Student: The target is a BsuPI-related putative proteinase inhibitor from Bacillaceae.

Target sequence: MKNLRPSLILNESDDENLIFTYEIKNEGSEIAILHFNTSQLYEFEISSRELGRVYRYSDGKFFLQVLKEIRILPGESLSFDIKLPSLSKGEYTFTIWLVAQEGNQFVQSQRFNVQ

Starting minibinder: GGYRLLKKVVPKYPKNISQDELDEKLKEVVFYLLEKYKGKKILIKITIYKEGDYLAVEYSVLEELEENQ

Here is the predicted structure of the unmutated complex.
Amino acid sequence: MKNLRPSLILNESDDENLIFTYEIKNEGSEIAILHFNTSQLYEFEISSRELGRVYRYSDGKFFLQVLKEIRILPGESLSFDIKLPSLSKGEYTFTIWLVAQEGNQFVQSQRFNVQ
Amino acid sequence: GGYRLLKKVVPKYPKNISQDELDEKLKEVVFYLLEKYKGKKILIKITIYKEGDYLAVEYSVLEELEENQ
Repeated sequence: MKNLRPSLILNESDDENLIFTYEIKNEGSEIAILHFNTSQLYEFEISSRELGRVYRYSDGKFFLQVLKEIRILPGESLSFDIKLPSLSKGEYTFTIWLVAQEGNQFVQSQRFNVQ
Repeated sequence: GGYRLLKKVVPKYPKNISQDELDEKLKEVVFYLLEKYKGKKILIKITIYKEGDYLAVEYSVLEELEENQ
């Protein structure tokens, strides 16, 4: 957990879908270990000022109750590419975090536009 | 009680695998292991780590030792 640096980058894909890359980098000198109570790793929500929350990743999904840990070596990163759902034109906020035993960690949020 | 290791399985995936795809793989492996070791008291520990250009998912199947209870 110490010296873990989260980041969030919006990318264009070749198929015109919007993709966020969520990365957790271990900038420290020791192995970092994150613990999870289910198979779920991250949660994200998409919201707009007009409509509030319009999408939540976990809605309608079932996750296994398993003991899970993620190990991140010094200098290494854990990253996920997240393809956004179809959204109507507008301004939105993407918010993402890891659902670890230690609570909601490594929160990243970014505004984006859908044309 | 204590545990002993019955089996370790370590499939590897592209490092950019989505959570949806990873969850599907996890379910497949976990259900396979539960069927393989039905009748035993087991715990499946899942350890995820980067290995080069891959995301490695290690499943350790541990059997609960009743004599310690």

All structures and binding changes here are computed predictions, with no measurement to confirm them.

What does Ile48Val + Tyr49Phe do to the binder?

Tutor: In the binder's second strand, Ile48 packs against target Lys68 and Ile70 and pairs its backbone with Glu69 and Arg71. Binder Tyr49 grazes that arginine. The design ranks about level with the start, which remains our reference. Both replacements keep these contacts, suggesting that a smaller aliphatic side chain suffices at 48 and the tyrosine hydroxyl adds little.

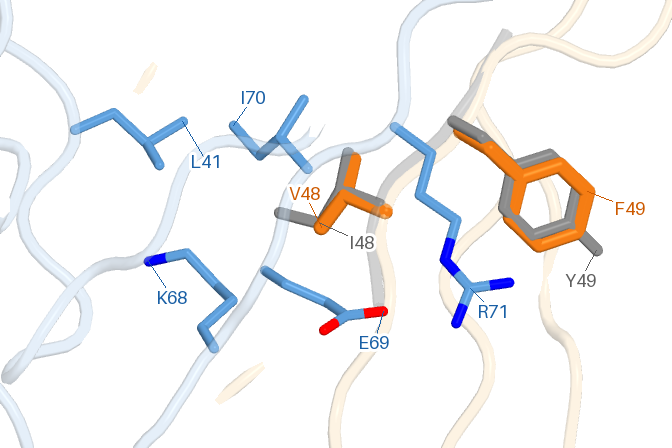
Ile48Val + Tyr49Phe, with old side chains gray, new ones orange, and target residues including Lys68, Ile70 and Arg71 blue. Here and below, any dashes link polar atoms that lie close in one sampled model; the discussion ignores those that don't recur across predictions.

Student: What about Ile46Met?

Tutor: Ile46, on the same strand, rests against target Val66 and Lys68 and pairs its backbone with Glu69. Predicted affinity decreases. No reliable pose emerges, but flexible methionine may support the pairing less well than branched isoleucine.

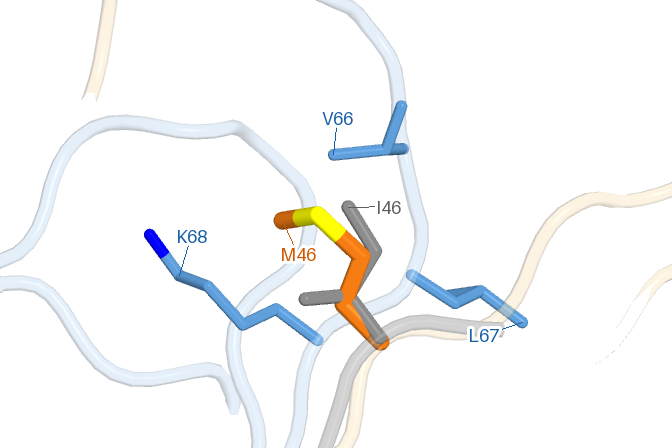
Ile46Met beside target Val66, Leu67 and Lys68.

Student: And Leu22Ile + Asp23Phe + Lys27Ile?

Tutor: In the binder's first helix, Leu22 grazes target Leu41 and Asp23 hydrogen-bonds to target Ser39. Lys27 bonds to the target's Phe62 backbone and touches its Leu64. This design ranks far worse, and its placement is uncertain. Losing both hydrogen-bonding side chains is a plausible cause.

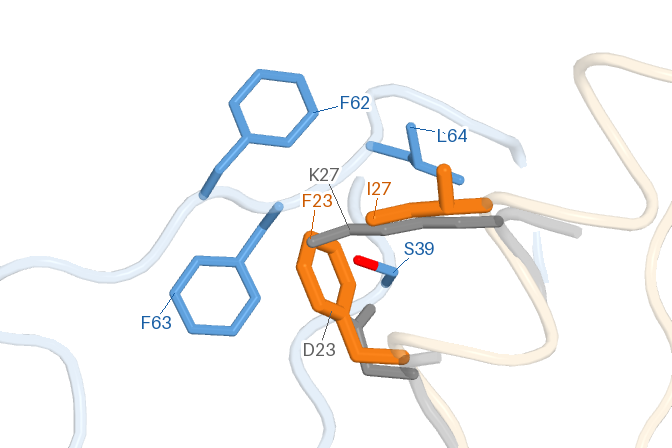
Asp23Phe + Lys27Ile near target Ser39, Phe62, Phe63 and Leu64.

Student: How does Asp20Pro + Lys27Tyr + Lys50Glu fare?

Tutor: Binder Asp20 hydrogen-bonds to target Tyr57, Lys27 meets target Phe62 and Leu64, and Lys50, on the second strand, lies against target Glu76. It ranks worse, without a dependable pose. Proline cannot keep aspartate's hydrogen bond, and glutamate could repel Glu76, but the effects cannot be separated.

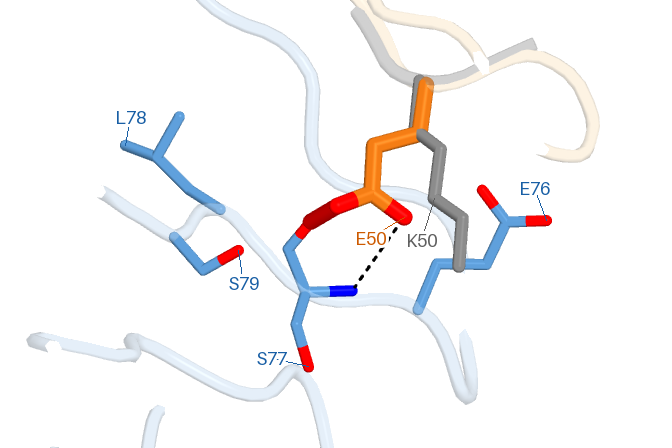
Lys50Glu beside target Glu76 through Ser79.

Student: What happens with Leu22His + Asp23Pro?

Tutor: These replace the light touch on target Leu41 and the hydrogen bond to target Ser39. Predicted affinity decreases. The new contacts are unclear, though proline may disturb the helix.

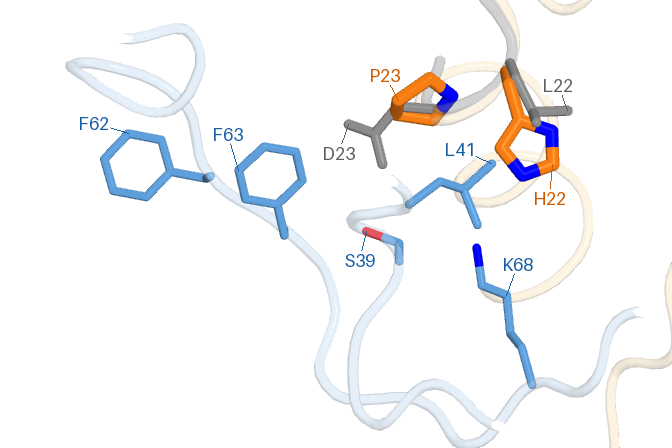
Leu22His + Asp23Pro near target Ser39, Leu41 and Phe63.

Student: And Leu43Ile?

Tutor: Leu43, in the binder's second strand, has no lasting target contact. The ranking is essentially unchanged. Isoleucine makes none either, which probably explains the tolerance.

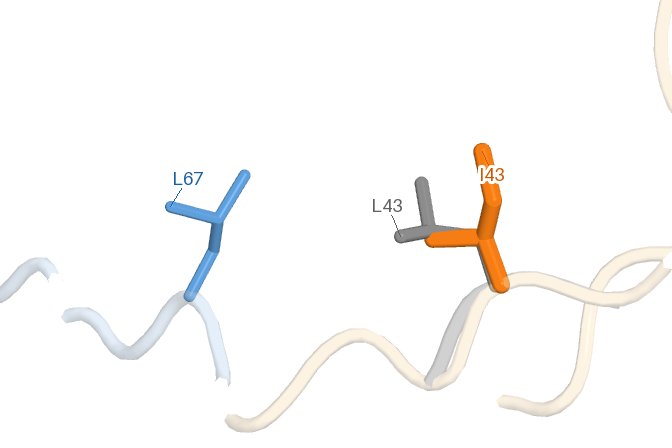
Leu43Ile with target Leu67.

Student: What comes of Leu22Glu + Ile46Lys + Lys50Met?

Tutor: Binder Leu22 skims target Leu41, Ile46 sits against target Val66 and Lys68, and Lys50 meets target Glu76. Predicted affinity decreases sharply. With no trustworthy pose, one guess is that lysine at 46 spoils nonpolar packing and brings a like charge toward target Lys68.

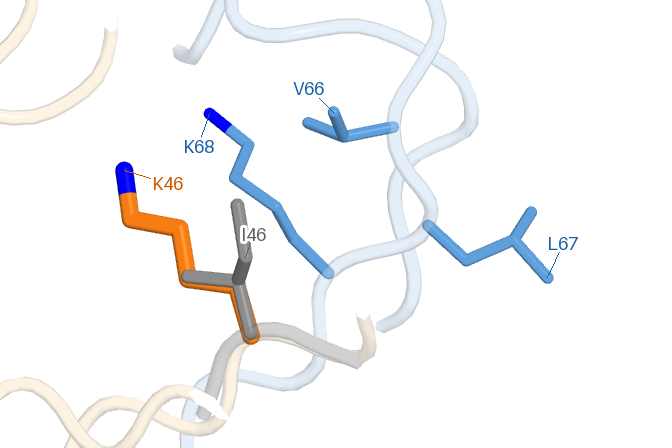
Ile46Lys beside target Val66, Leu67 and Lys68.

Student: What about Lys50Leu?

Tutor: Lys50 packs against target Glu76 without forming a salt bridge. This design ranks better and becomes the reference. Leucine keeps the contact, so the site may reward aliphatic packing more than an opposite charge.

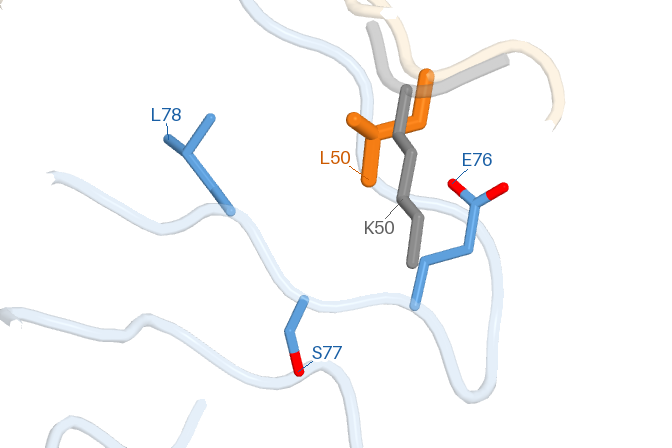
Lys50Leu beside target Glu76, Ser77 and Leu78.

Student: How does Asp23Asn + Leu26Glu + Ile48Leu compare?

Tutor: Binder Asp23 bonds to target Ser39, Leu26 in the same helix touches target Ser39, Leu64 and Lys68, and Ile48 rests on target Lys68 and Ile70. Predicted affinity increases, and all three mutations join the reference. Asn23 now meets target Phe63, while Glu26 touches target Leu64 and forms a salt bridge with Lys68. Leu48 keeps the backbone pairing and the contact with target Ile70. The new charge pair is an appealing explanation, but no mutation is isolated here.

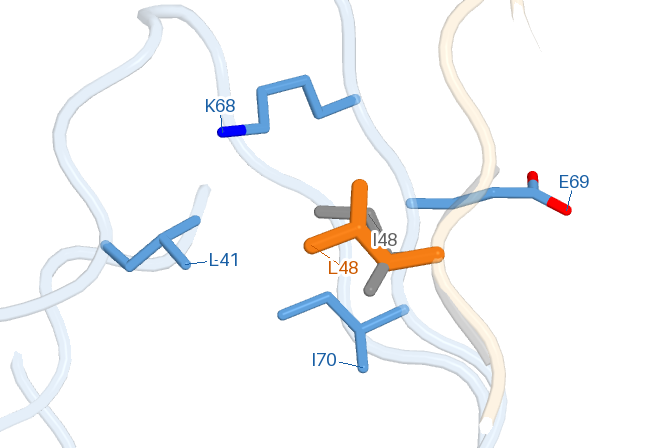
Ile48Leu among target Leu41, Lys68, Glu69 and Ile70.

Student: And Asn16His + Ser18Asp + Gln19Lys?

Tutor: In a binder loop, Asn16 hydrogen-bonds to target Asp81, which Ser18 grazes. Gln19, in the helix, bonds to target Tyr57 and the backbone of Leu41 and Tyr42. The design ranks far worse. His16 and Asp18 make no stable contact, Lys19 only brushes target Tyr42, and Asp20 loses target Tyr57. New packing on target Val66 and Leu67 apparently cannot replace this polar network.

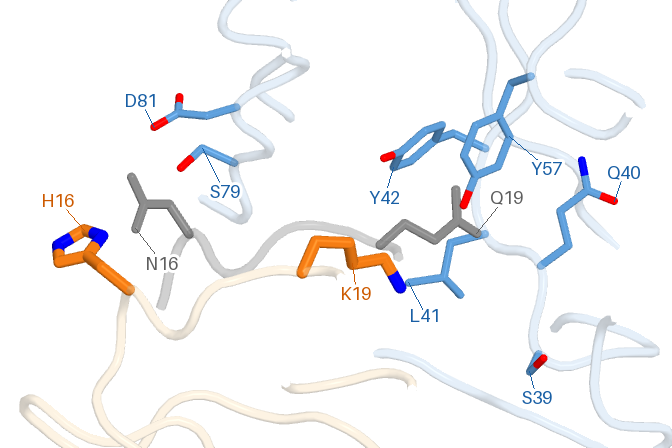
Asn16His + Gln19Lys near target Leu41, Tyr42, Tyr57 and Asp81.

Student: What does Lys15Glu + Glu26Gly + Leu50Phe do?

Tutor: Binder loop residue Lys15 scarcely reaches target Ser79, Glu26 pairs with target Lys68, and Leu50 touches target Glu76. There is a large decrease in predicted affinity, and the pose is unresolved. Glycine removes the salt bridge and may loosen the helix, though the other mutations could contribute.

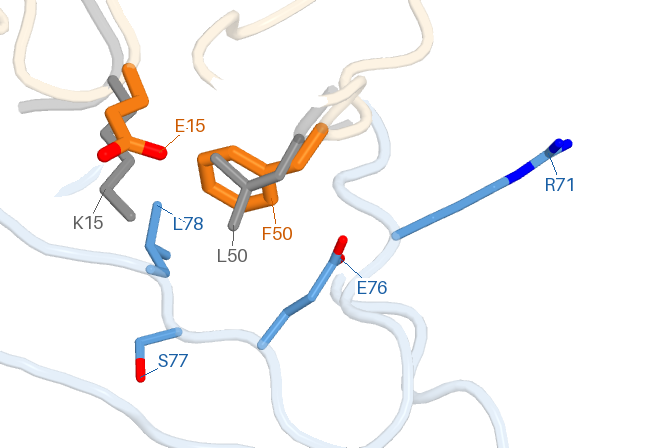
Lys15Glu + Leu50Phe with target Arg71, Glu76, Ser77 and Leu78.

Student: How about Leu48Asn?

Tutor: Leu48 packs against target Ile70 within the paired strands. The design ranks far worse. Asparagine keeps the backbone bonds but loses the packing. The binder also shifts, and its Gln19 loses the bonds to target Leu41 and Tyr42. Since isoleucine, valine and leucine are all accommodated, a nonpolar side chain here seems to hold the binder in position.

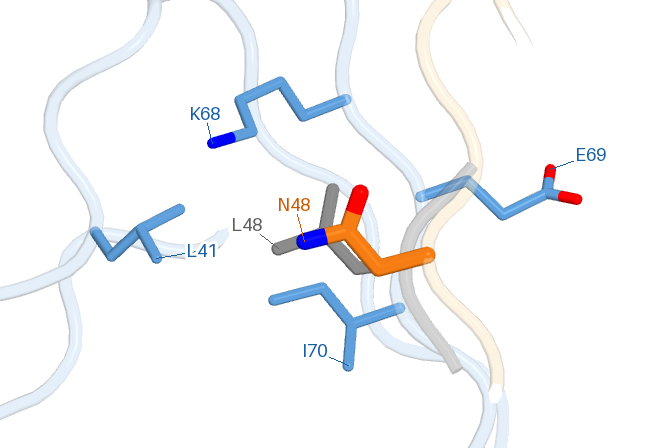
Leu48Asn among target Leu41, Lys68, Glu69 and Ile70.

Student: And Glu26Gln + Ile46Val?

Tutor: Glu26 has its salt bridge, while Ile46 contacts target Val66 and Lys68 and pairs with the backbone of Leu67 and Glu69. Predicted affinity decreases. Val46 keeps those contacts, whereas Gln26 offers only a hydrogen bond to target Lys68. The lost charge may be responsible, although valine's smaller size could also matter.

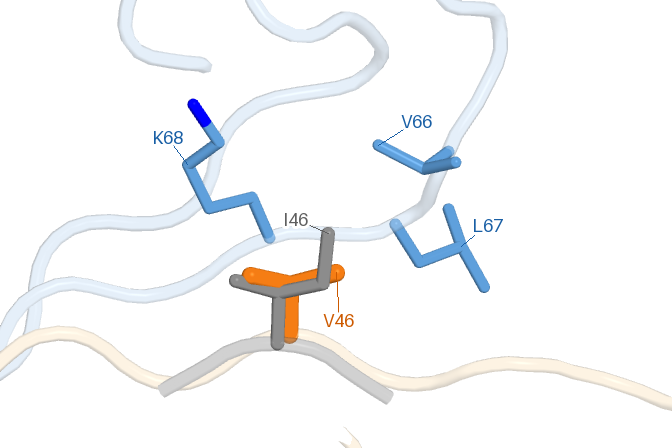
Ile46Val beside target Val66, Leu67 and Lys68.

Student: What happens with Asn16Leu?

Tutor: Asn16 supplies the loop's hydrogen bond to target Asp81. This single mutation ranks far worse. No reliable pose results, but leucine is similar in size and cannot make that bond, suggesting the amide matters for the contact or the loop's shape.

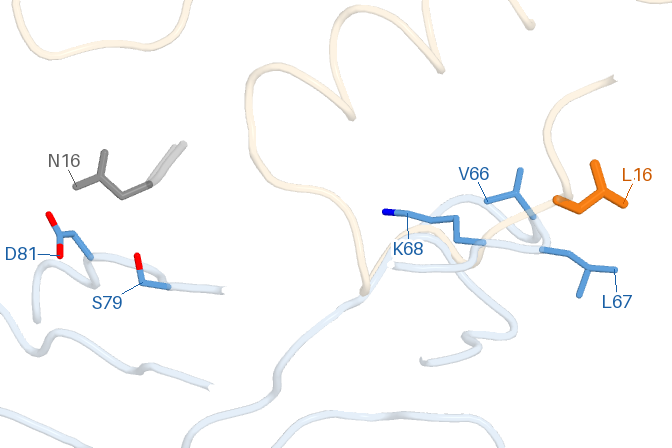
Asn16Leu laid onto the reference's pose, with target residues including Ser79 and Asp81.

Student: What about Glu26Trp?

Tutor: Glu26 touches target Leu64 and pairs with Lys68. Predicted affinity decreases steeply. Tryptophan reaches target Ser39, Leu41 and Lys68, but the salt bridge disappears, as does binder Ile46's backbone bond to target Leu67. Its bulk may disturb the neighboring strand pairing.

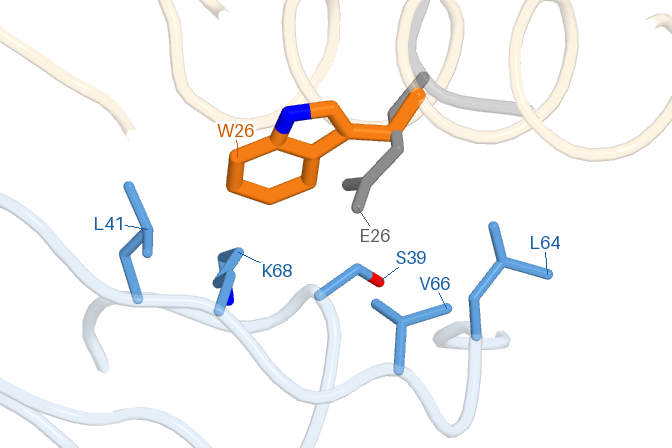
Glu26Trp among target Ser39, Leu41, Leu64 and Lys68.

Student: And Pro11Phe?

Tutor: Pro11 lies in the binder's first strand, with no persistent target contact. The design ranks better and becomes the reference. Phe11 makes no such contact either. Elsewhere, binder Leu43 gains packing on target Leu67, and Glu26 loses packing on target Lys68. The contacts do not explain the gain, but removing proline might steady the strand.

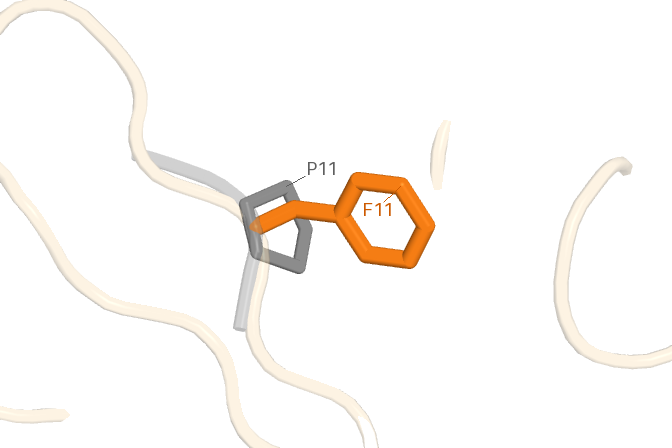
Pro11Phe, with no target residue close enough to draw.

Student: How does Leu43Glu + Glu51Asp fare?

Tutor: On the binder's second strand, Leu43 now rests against target Leu67, while Glu51 has no stable contact. Predicted affinity increases, so both mutations are kept. Glu43 only grazes target Leu67, Asp51 still lacks a partner, and binder Asn23 gains a hydrogen bond to the target's Ser39 backbone. That bond may help, but its link to either mutation is unclear.

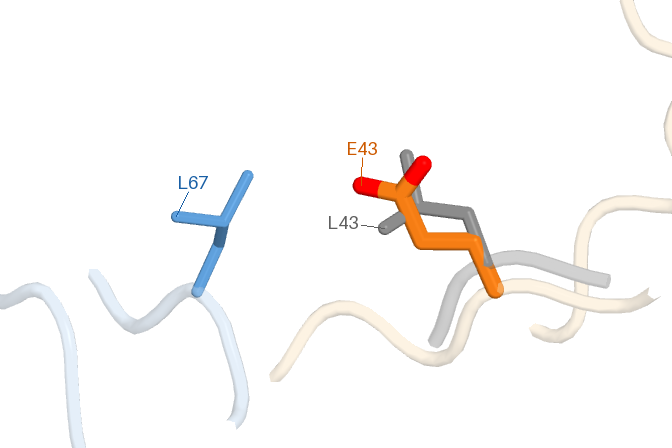
Leu43Glu beside target Leu67.

Student: Which design is best overall?

Tutor: The one carrying Pro11Phe + Asp23Asn + Leu26Glu + Leu43Glu + Ile48Leu + Lys50Leu + Glu51Asp. It ranks far better than the start, with a confidently predicted interface.

Its sequence is: GGYRLLKKVVFKYPKNISQDELNEKEKEVVFYLLEKYKGKKIEIKITLYLDGDYLAVEYSVLEELEENQ

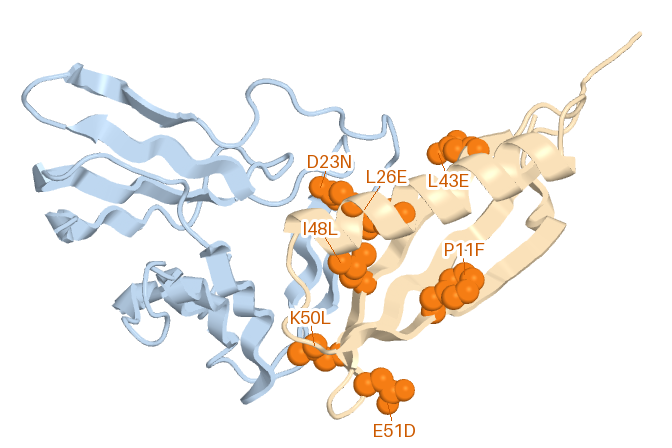
The final complex, with the target pale blue, the binder pale orange, and side chains that differ from the start as orange spheres.

Student: What does this target want from a binder?

Tutor: The predictions favor a binder strand paired with the backbone of target Leu67, Glu69 and Arg71, backed by aliphatic side chains: Ile46 against target Val66 and Lys68, Leu48 against target Ile70, and Leu50 against target Glu76.

They also favor polar contacts from the binder's loop and helix: Asn16 toward target Asp81, Gln19 to the backbone of target Leu41 and Tyr42, Asp20 to target Tyr57, Asn23 to target Ser39, and Lys27 to the backbone of target Phe62. Acidic Glu26 complements target Lys68, while nonpolar Val30 and Phe31 cover target Leu64. Several of these preferences rest on combined mutations or modelled contacts alone.

The predictions disfavor methionine at binder position 46, asparagine at 48, tryptophan at 26 and leucine at 16. Less directly, they argue against lysine at 19 or 46, and against trading the helix's polar side chains for proline, glycine or nonpolar groups.